The starting design is a 112-residue nanobody modelled against a tail protein from a viral metagenome. All three of its binding loops, CDR1 to CDR3, rest on a patch of target strands and neighbouring loops. The structures here are computed rather than measured, so every effect on binding is a prediction too.

Target sequence: MATYQIGETVICSITVKDSDGALQNAATSMNVAISRYFPAASIIVAGTTAMTGGGSAGAYSYDFASAGNIAGKYRITYTAVDGTRTTIQDDEFELD

Starting nanobody: EVQLVESGGGLVQAGGSLRLSCVASGISLSDNIFAWYRQPPGNERDWVATILVDGANYADSVKGRFTVSRDNAKNTLYLQMNSLEPEDTATYYCWDIFFHIWGQGTLVTVSS

Predicted structure:
Amino acid sequence: MATYQIGETVICSITVKDSDGALQNAATSMNVAISRYFPAASIIVAGTTAMTGGGSAGAYSYDFASAGNIAGKYRITYTAVDGTRTTIQDDEFELD
Amino acid sequence: EVQLVESGGGLVQAGGSLRLSCVASGISLSDNIFAWYRQPPGNERDWVATILVDGANYADSVKGRFTVSRDNAKNTLYLQMNSLEPEDTATYYCWDIFFHIWGQGTLVTVSS
């Protein structure tokens, strides 16, 4: 779990691949959410937030400006939709 | 504190219908993503459906028979189960994907 100072930009990155492991874009949508789960539960970035990217490389990113947030443990939730298929993956970071 | 409480389980005959509820407290539904899971007696917990902000996905075994919905005013998720089969007998759980919180579960028994 990476640790950042409050005020740093947390770069949220994910790569989308097909079943053969080749890079591909999400056909319908690629969204991110950021939630603080400690010390208290709060949704910081709503799960309808679109990520930047999805050109030819299947790479997506979102820059989270952490200023104004409290120290704690945060979860990043990535949601990729490709037709009727949904893939959800998460990551975690701390703010100090 | 975030809590999920399932209800609406019970005994139902094969071919019947049942609607389960999951009431959330401490967090809003409208910005969140949830799932329904079920645990058949003596088995592992199985994924049933994912409730996205603007849609849903279903396991193949329930597709066409089960439907999820949400009522943001009541902070409640629903699982409508139709054409129930004995294989649907399980404890059903709702799961908050962002906060990794399970409800206590509600038992559904489908008799043949």
């Amino acid at each position: 779990m990476a640790t950042y100072q409050i005020g740093e930009t947390v770069i949220c990155s994910i790569t989308v691949k097909d079943s053969d492991g080749a890079l591909q874009n999400a056909a319908t949508s690629m969204n991110v959410a950021i939630s603080r789960y400690f010390p208290a539960a709060s949704i910081i970035v709503a799960g309808t937030t679109a990520m930047t990217g999805g050109g030819s490389a299947g790479a997506y990113s979102y820059d989270f400006a952490s200023a104004g947030n409290i120290a704690g443990k945060y979860r990043i939730t990535y949601t990729a939709v490709d037709g009727t298929r949904t893939t959800i993956q998460d990551d975690e970071f701390e703010l100090d | 504190e975030v809590q999920l409480v399932e209800s609406g389980g019970g005994l139902v005959q094969a071919g019947g219908s049942l609607r389960l509820s999951c009431v959330a407290s401490g967090i809003s539904l409208s910005d969140n993503i949830f799932a329904w899971y079920r645990q058949p007696p003596g088995n592992e917990r199985d994924w049933v459906a994912t409730i996205l902000v603007d849609g849903a996905n279903y396991a193949d075994s329930v597709k066409g028979r089960f439907t999820v919905s949400r009522d943001n005013a009541k902070n409640t998720l629903y699982l409508q189960m139709n054409s129930l089969e004995p294989e649907d007998t399980a404890t059903y759980y709702c799961w908050d994907i962002f906060f990794h919180i399970w409800g206590q579960g509600t038992l559904v028994t489908v008799s043949s």

Residues are numbered sequentially along each chain, not by an antibody scheme. In CDR3, Phe98 and Phe99 lie around the target's Ile43, Ile97 meets target Ile88, and His100 reaches target Arg75 and Asp90. CDR1 approaches the target's Ile43 and Ala46, while CDR2 touches its Thr48 and Thr86. Each variant is built on the best design so far, called the parent, and compared with it.

## Variant 1: I33R/N57H/I97W

The triple swap I33R/N57H/I97W is predicted to be severely damaging. In the parent, Ile33 grazes target Thr79 and Ile88, Asn57 hydrogen-bonds to target Thr86, and Ile97 rests on target Ile88. The variant has no reliable placement. Bulky arginine and tryptophan may crowd the strands, but the swaps cannot be judged separately.

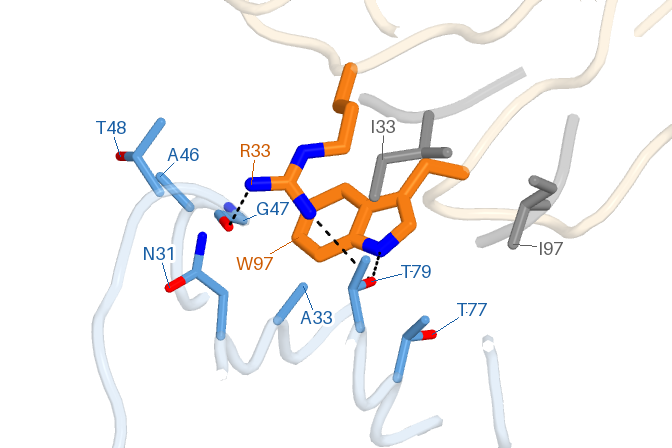
I97W and I33R near target Ala33, Thr77 and Thr79, with old side chains gray, new ones orange and target residues blue. The close-ups each come from a single predicted structure, whose polar contacts are dashed; the description keeps to bonds found in a majority of the models.

## Variant 2: N32S

N32S, a lone swap in CDR1, is predicted to do heavy damage. The parent's Asn32 leans on target Ile43. Serine is also polar but shorter, and with it the nanobody finds no convincing position. Losing that contact hardly explains so large an effect.

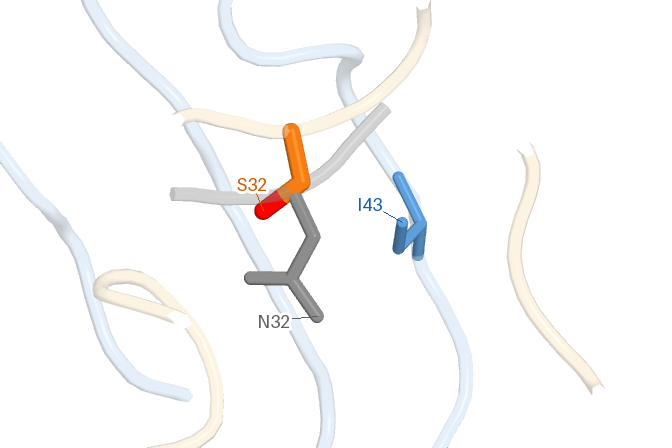
N32S beside target Ile43.

## Variant 3: F98I

For F98I in CDR3, the prediction is strongly damaging. Binder Phe98 covers target Ala33, Ile43 and Thr77, and its backbone hydrogen-bonds to target Arg75. Isoleucine keeps the hydrophobic character but trades a flat ring for a branched chain. That shape may fit poorly within this version of the loop, though the modelled complex is too uncertain to show how.

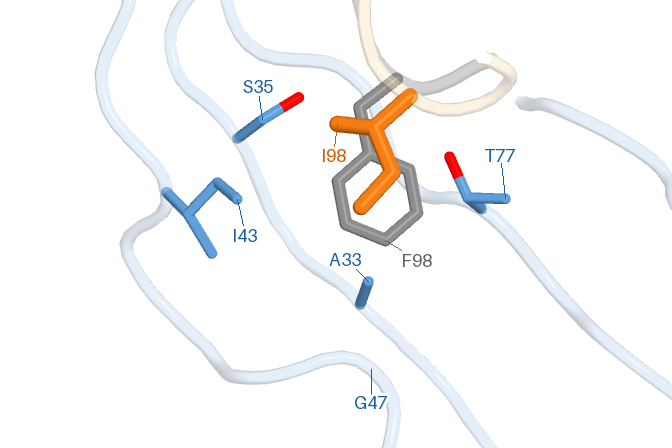
F98I among target Ala33, Ile43 and Thr77.

## Variant 4: I27F/D31E/N57K

Together, I27F/D31E/N57K are expected to be very damaging. The parent's Ile27 touches target Ile43, its Asp31 touches target Ala46, and its Asn57 bonds to target Thr86. Every replacement is larger, so crowding is plausible, but no dependable binding geometry emerges to test the idea.

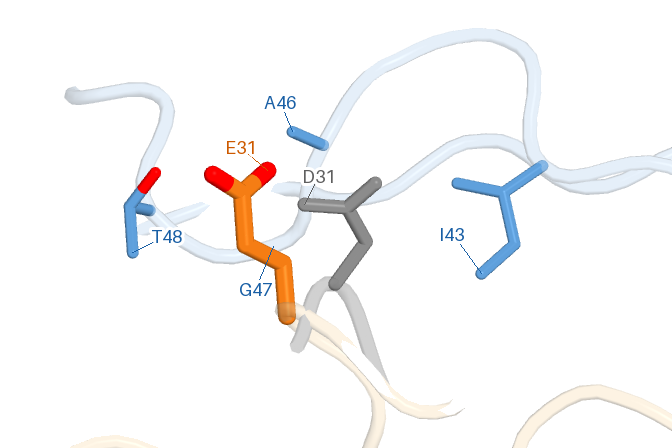
D31E near target Ile43, Ala46, Gly47 and Thr48.

## Variant 5: I97V/F98I/F99L

Rewriting CDR3 with I97V/F98I/F99L is predicted to be advantageous, and this becomes the parent. Binder Val97 still meets target Ile88. Binder Ile98 covers the same target residues as the phenylalanine did, without the backbone bond to Arg75. Binder Leu99 keeps target Ile43 but gives up Ser35, Tyr37, Ala41 and Ser42, while in CDR2 Asn57 gains contact with target Thr84.

F98I was strongly damaging alone, so its neighbours matter. Perhaps the three smaller aliphatic side chains fit this surface together in a way that a partial change cannot.

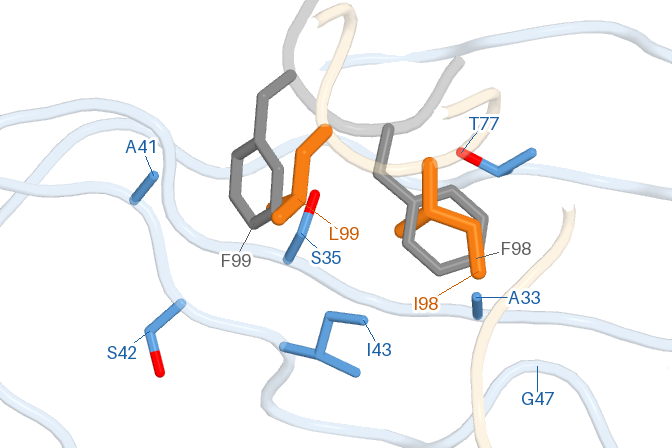
F98I and F99L with target Ala33, Ser42, Ile43 and Thr77.

## Variant 6: D31L/I33H/N57T

D31L/I33H/N57T comes out as damaging in the prediction. Binder Leu31 preserves the aspartate's contact with target Ala46 and its backbone bond to Gly47. Binder His33 stays against target Thr79 and adds a hydrogen bond to the Gly47 backbone. Binder Thr57 holds target Thr86 but lets go of Thr84, and binder Asn32 leaves target Ile43. These losses may outweigh the new bond.

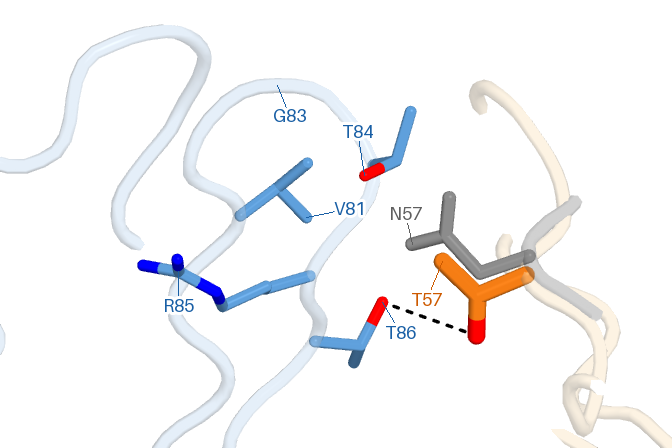
N57T beside target Val81, Thr84 and Thr86.

## Variant 7: I27Y/T50S/I98S

Severe damage is predicted for I27Y/T50S/I98S. In the parent, Ile27 contacts target Ile43, Thr50 only brushes target Thr86, and Ile98 sits over target Ala33, Ile43 and Thr77. The variant cannot be placed with confidence. A small, polar serine at 98 would leave that largely nonpolar patch uncovered, making it a likely but unproven cause.

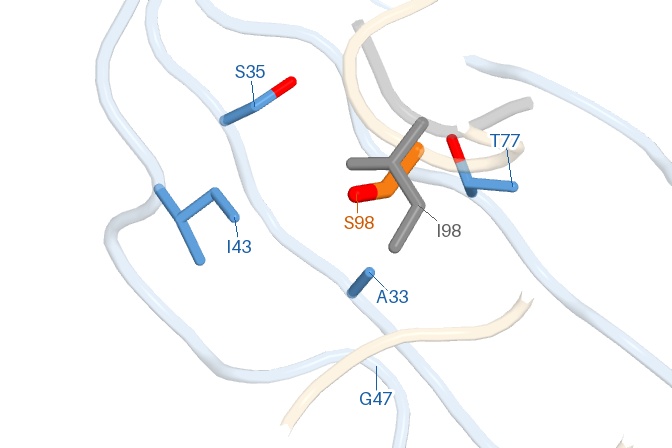
I98S facing target Ala33, Ile43 and Thr77.

## Variant 8: N32S

On the current parent, N32S is predicted to be advantageous, and it is carried forward. Binder Asn32 rested against target Ile43, whereas serine scarcely reaches it, so the contacts do not explain the gain. The same swap was heavily damaging in variant 2. Only CDR3 differs between the two parents, which suggests that the loops influence each other where they converge on target Ile43.

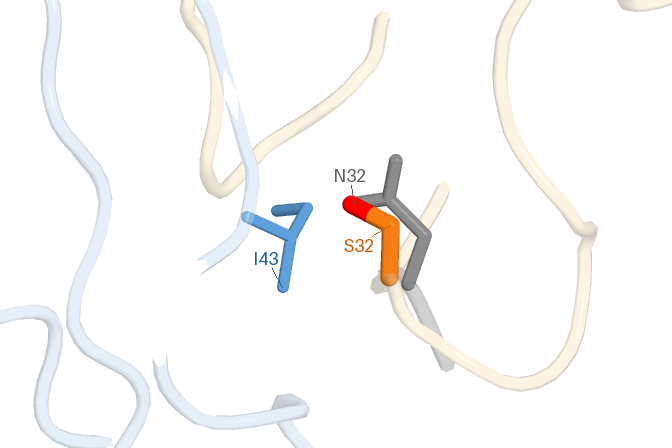
N32S next to target Ile43.

## Variant 9: S30Q/N57G/L99F

The combination S30Q/N57G/L99F is computed to be highly damaging. The parent's Ser30 skims target Thr48, its Asn57 hydrogen-bonds to target Thr86 and the Thr84 backbone, and its Leu99 now lies along target Ala41, Ser42 and Ile43. Glycine cannot make side-chain bonds, and phenylalanine may no longer suit the remodelled CDR3. Without a trustworthy pose, both explanations stay open.

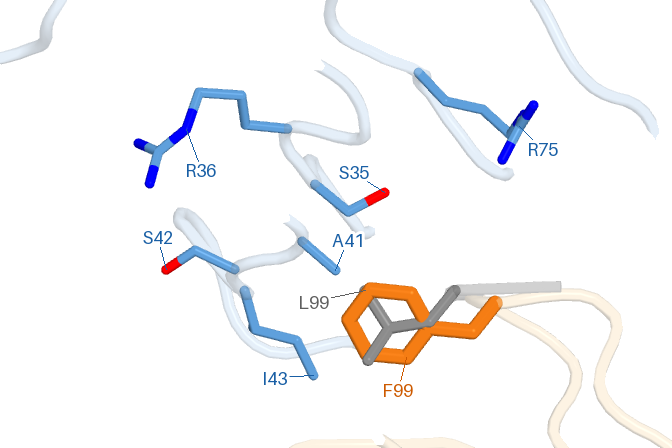
L99F near target Ser35, Ala41, Ser42 and Ile43.

## Variant 10: I33H

By itself, I33H is predicted to be tolerated, with no clear change, so the parent stays. Histidine at this CDR1 position keeps the isoleucine's contact with target Thr79, and its polar ring also touches target Gly47 and hydrogen-bonds to that backbone. Binder Asp31 gains target Ile43. However, binder Leu52 loses target Val81 and binder Asn57 loses target Thr84, so gains in CDR1 may be cancelled in CDR2.

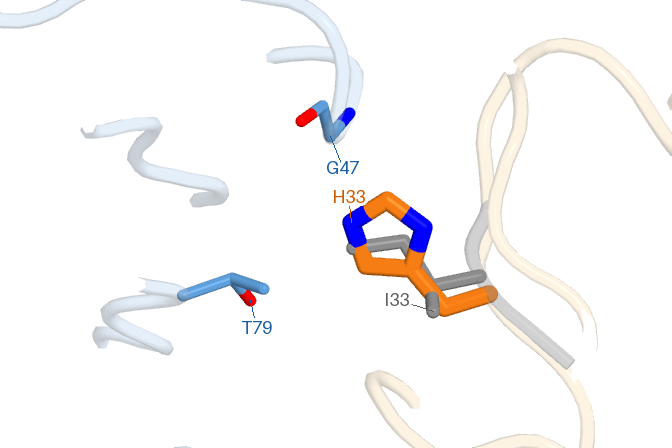
I33H with target Gly47 and Thr79.

## Variant 11: I33H/G55T/N57T

I33H/G55T/N57T is expected to be advantageous, and all three swaps enter the parent. Binder His33 exchanges the isoleucine's contact with target Thr79 for contact and a hydrogen bond with the Gly47 backbone. Binder Thr55 lightly brushes target Val81 and Thr86, where glycine made no lasting contact. Binder Thr57 only grazes target Thr84 and Thr86, giving up the asparagine's bonds.

Elsewhere, binder Leu52 shifts from target Val81 onto Thr79 and Thr86, and binder Asp31 takes over from Ile27 against target Ile43. Since I33H alone was neutral, one or both threonines seem to contribute, perhaps by reseating CDR2.

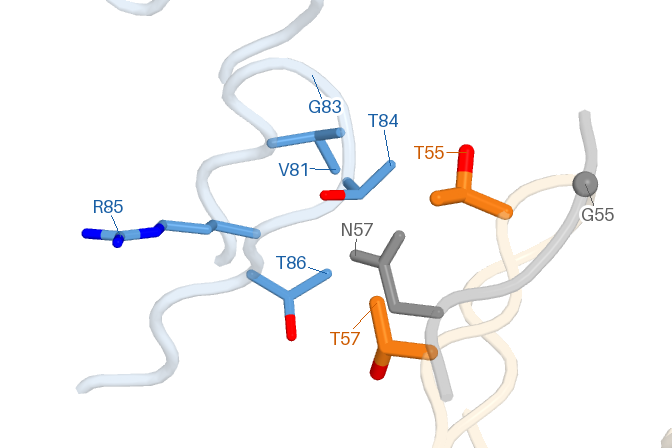
N57T and G55T near target Val81, Thr84 and Thr86.

## Variant 12: S32A/I98R/H100Y

With S32A/I98R/H100Y, the predicted effect is severely damaging. No credible complex results. The parent's Ser32 hardly touches the target, but the other two positions are well engaged. Arginine at 98 would push a long, charged chain toward target Ala33 and Ile43. Tyrosine at 100 could disturb the histidine's fit against target Arg75 and its hydrogen bond to Asp90.

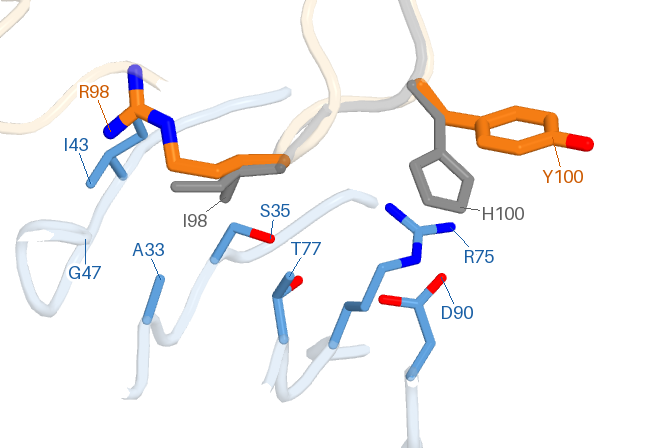
I98R and H100Y laid onto the parent's pose, near target Ile43, Arg75, Thr77 and Asp90.

## Variant 13: S30A/V53T/T57M

S30A/V53T/T57M is modelled as tolerated, roughly level with the parent, and is not kept. Binder Ala30 skims target Thr48 as serine did. Binder Thr53 rests on that same residue, probably because threonine closely matches valine's shape. The longer Met57 makes fuller contact with target Thr86 while binder Leu52 loses it, apparently an even trade.

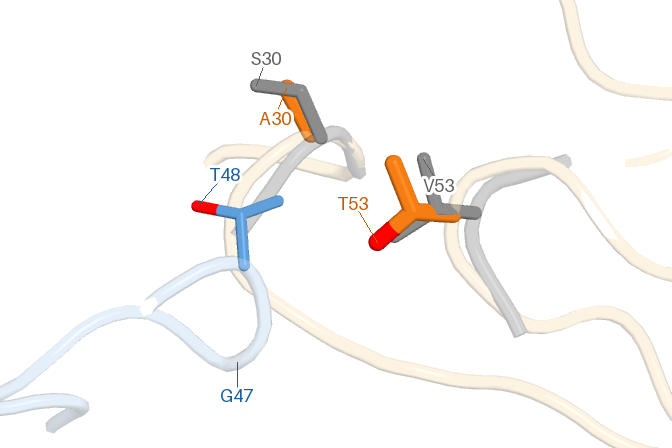
V53T and S30A beside target Gly47 and Thr48.

## Variant 14: D31L/V53G/V97I

The swaps D31L/V53G/V97I are predicted to be tolerated, making little difference, and the parent stands. Like aspartate, binder Leu31 touches target Ile43 and Ala46 and bonds to Gly47. That bond joins two backbones, so it needs no particular side-chain group. Binder Ile97 meets target Ile88 as valine did. Binder Gly53 drops the contact with target Thr48, which therefore looks dispensable here.

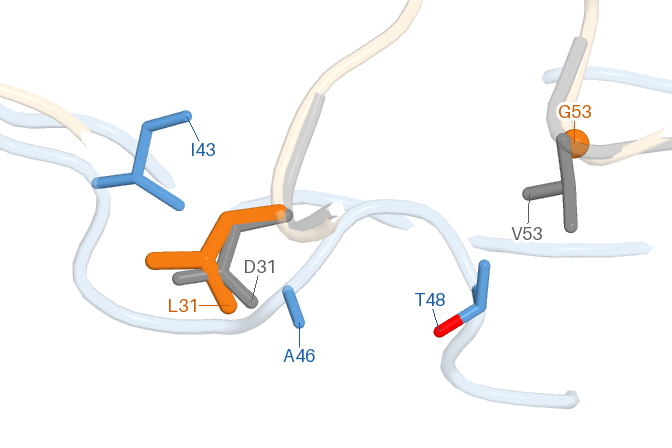
D31L and V53G near target Ile43, Ala46 and Thr48.

## Variant 15: I27V

Trimming a CDR1 side chain with I27V is computed to be tolerated but neutral, so it is not adopted. Binder Ile27 has no persistent target contact in this parent, while valine touches target Ile43. An added contact does not necessarily improve predicted binding.

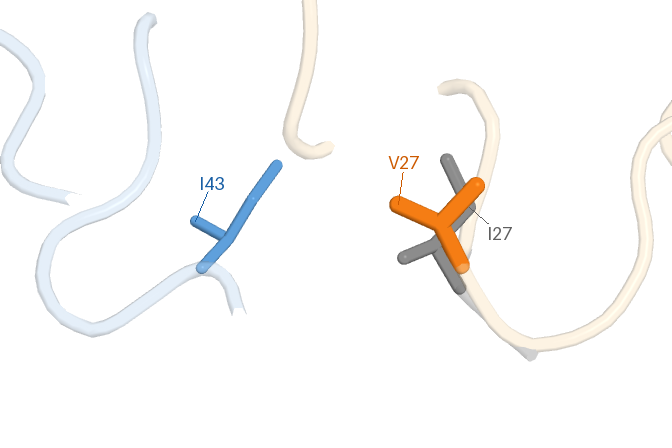
I27V beside target Ile43.

## Variant 16: H33T/T57Q/I98S

H33T/T57Q/I98S is predicted to be very damaging. Binder Thr33 loses the histidine's hold on target Gly47, while Gln57 settles more fully onto target Thr84 and Thr86. Binder Ser98 abandons target Ala33, Ile43 and Thr77 for hydrogen bonds to Ser35 and Arg75. Binder Leu99 shifts from target Ser42 to Ser35, and binder Leu52 leaves target Thr86. The new polar bonds, which compete with water, probably cannot repay the lost packing, though no swap is tested alone.

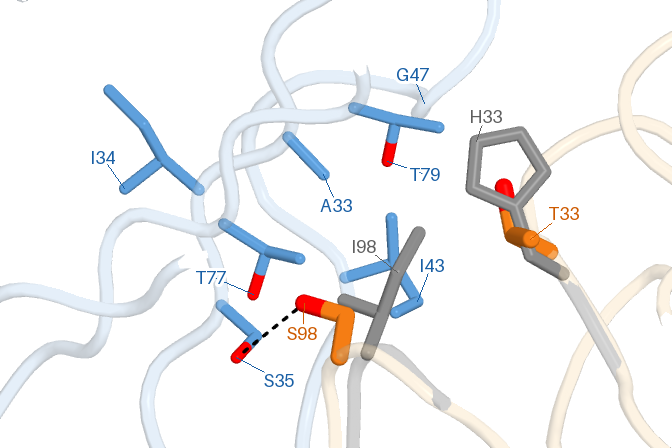
I98S and H33T among target Ala33, Ser35, Ile43, Gly47 and Thr77.

## The best design

Variant 11 is the best overall, with a confidently modelled interface and a large predicted advantage over the start. It carries N32S/I33H/G55T/N57T/I97V/F98I/F99L.

Final nanobody: EVQLVESGGGLVQAGGSLRLSCVASGISLSDSHFAWYRQPPGNERDWVATILVDTATYADSVKGRFTVSRDNAKNTLYLQMNSLEPEDTATYYCWDVILHIWGQGTLVTVSS

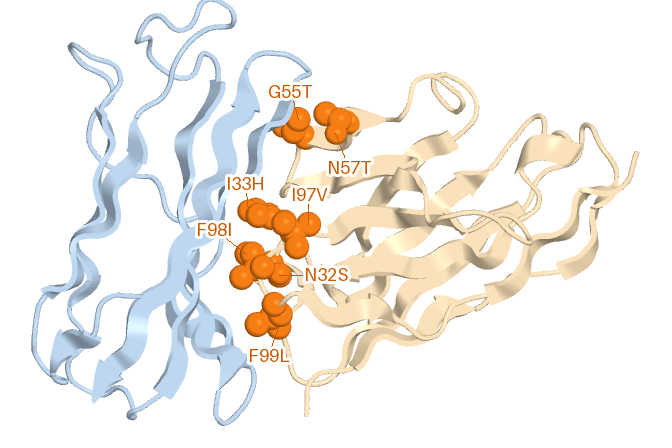
The whole final complex, with the target pale blue, the binder pale orange and side chains that differ from the start as orange spheres.

## What this target wants

The predictions favor a compact, aliphatic CDR3: Ile98 over target Ala33, Ile43 and Thr77, Leu99 against target Ser42 and Ile43, and valine or isoleucine at 97 on target Ile88. Polar contacts flank this core, with binder His100 bonding to target Asp90, and binder His33 and the backbone of residue 31 bonding to target Gly47. In CDR2, hydrophobic Leu52 covers target Thr79 and Thr86, accompanied by lightly touching threonines at 55 and 57. Binder positions 31 and 53 appear more forgiving.

The predictions argue against serine or arginine at binder position 98, and against enlarging several interface side chains at once, although that evidence comes from combined swaps. They also warn against moving a swap out of its context: Ile98 is favored alongside Val97 and Leu99, and the small Ser32 only once that CDR3 is in place.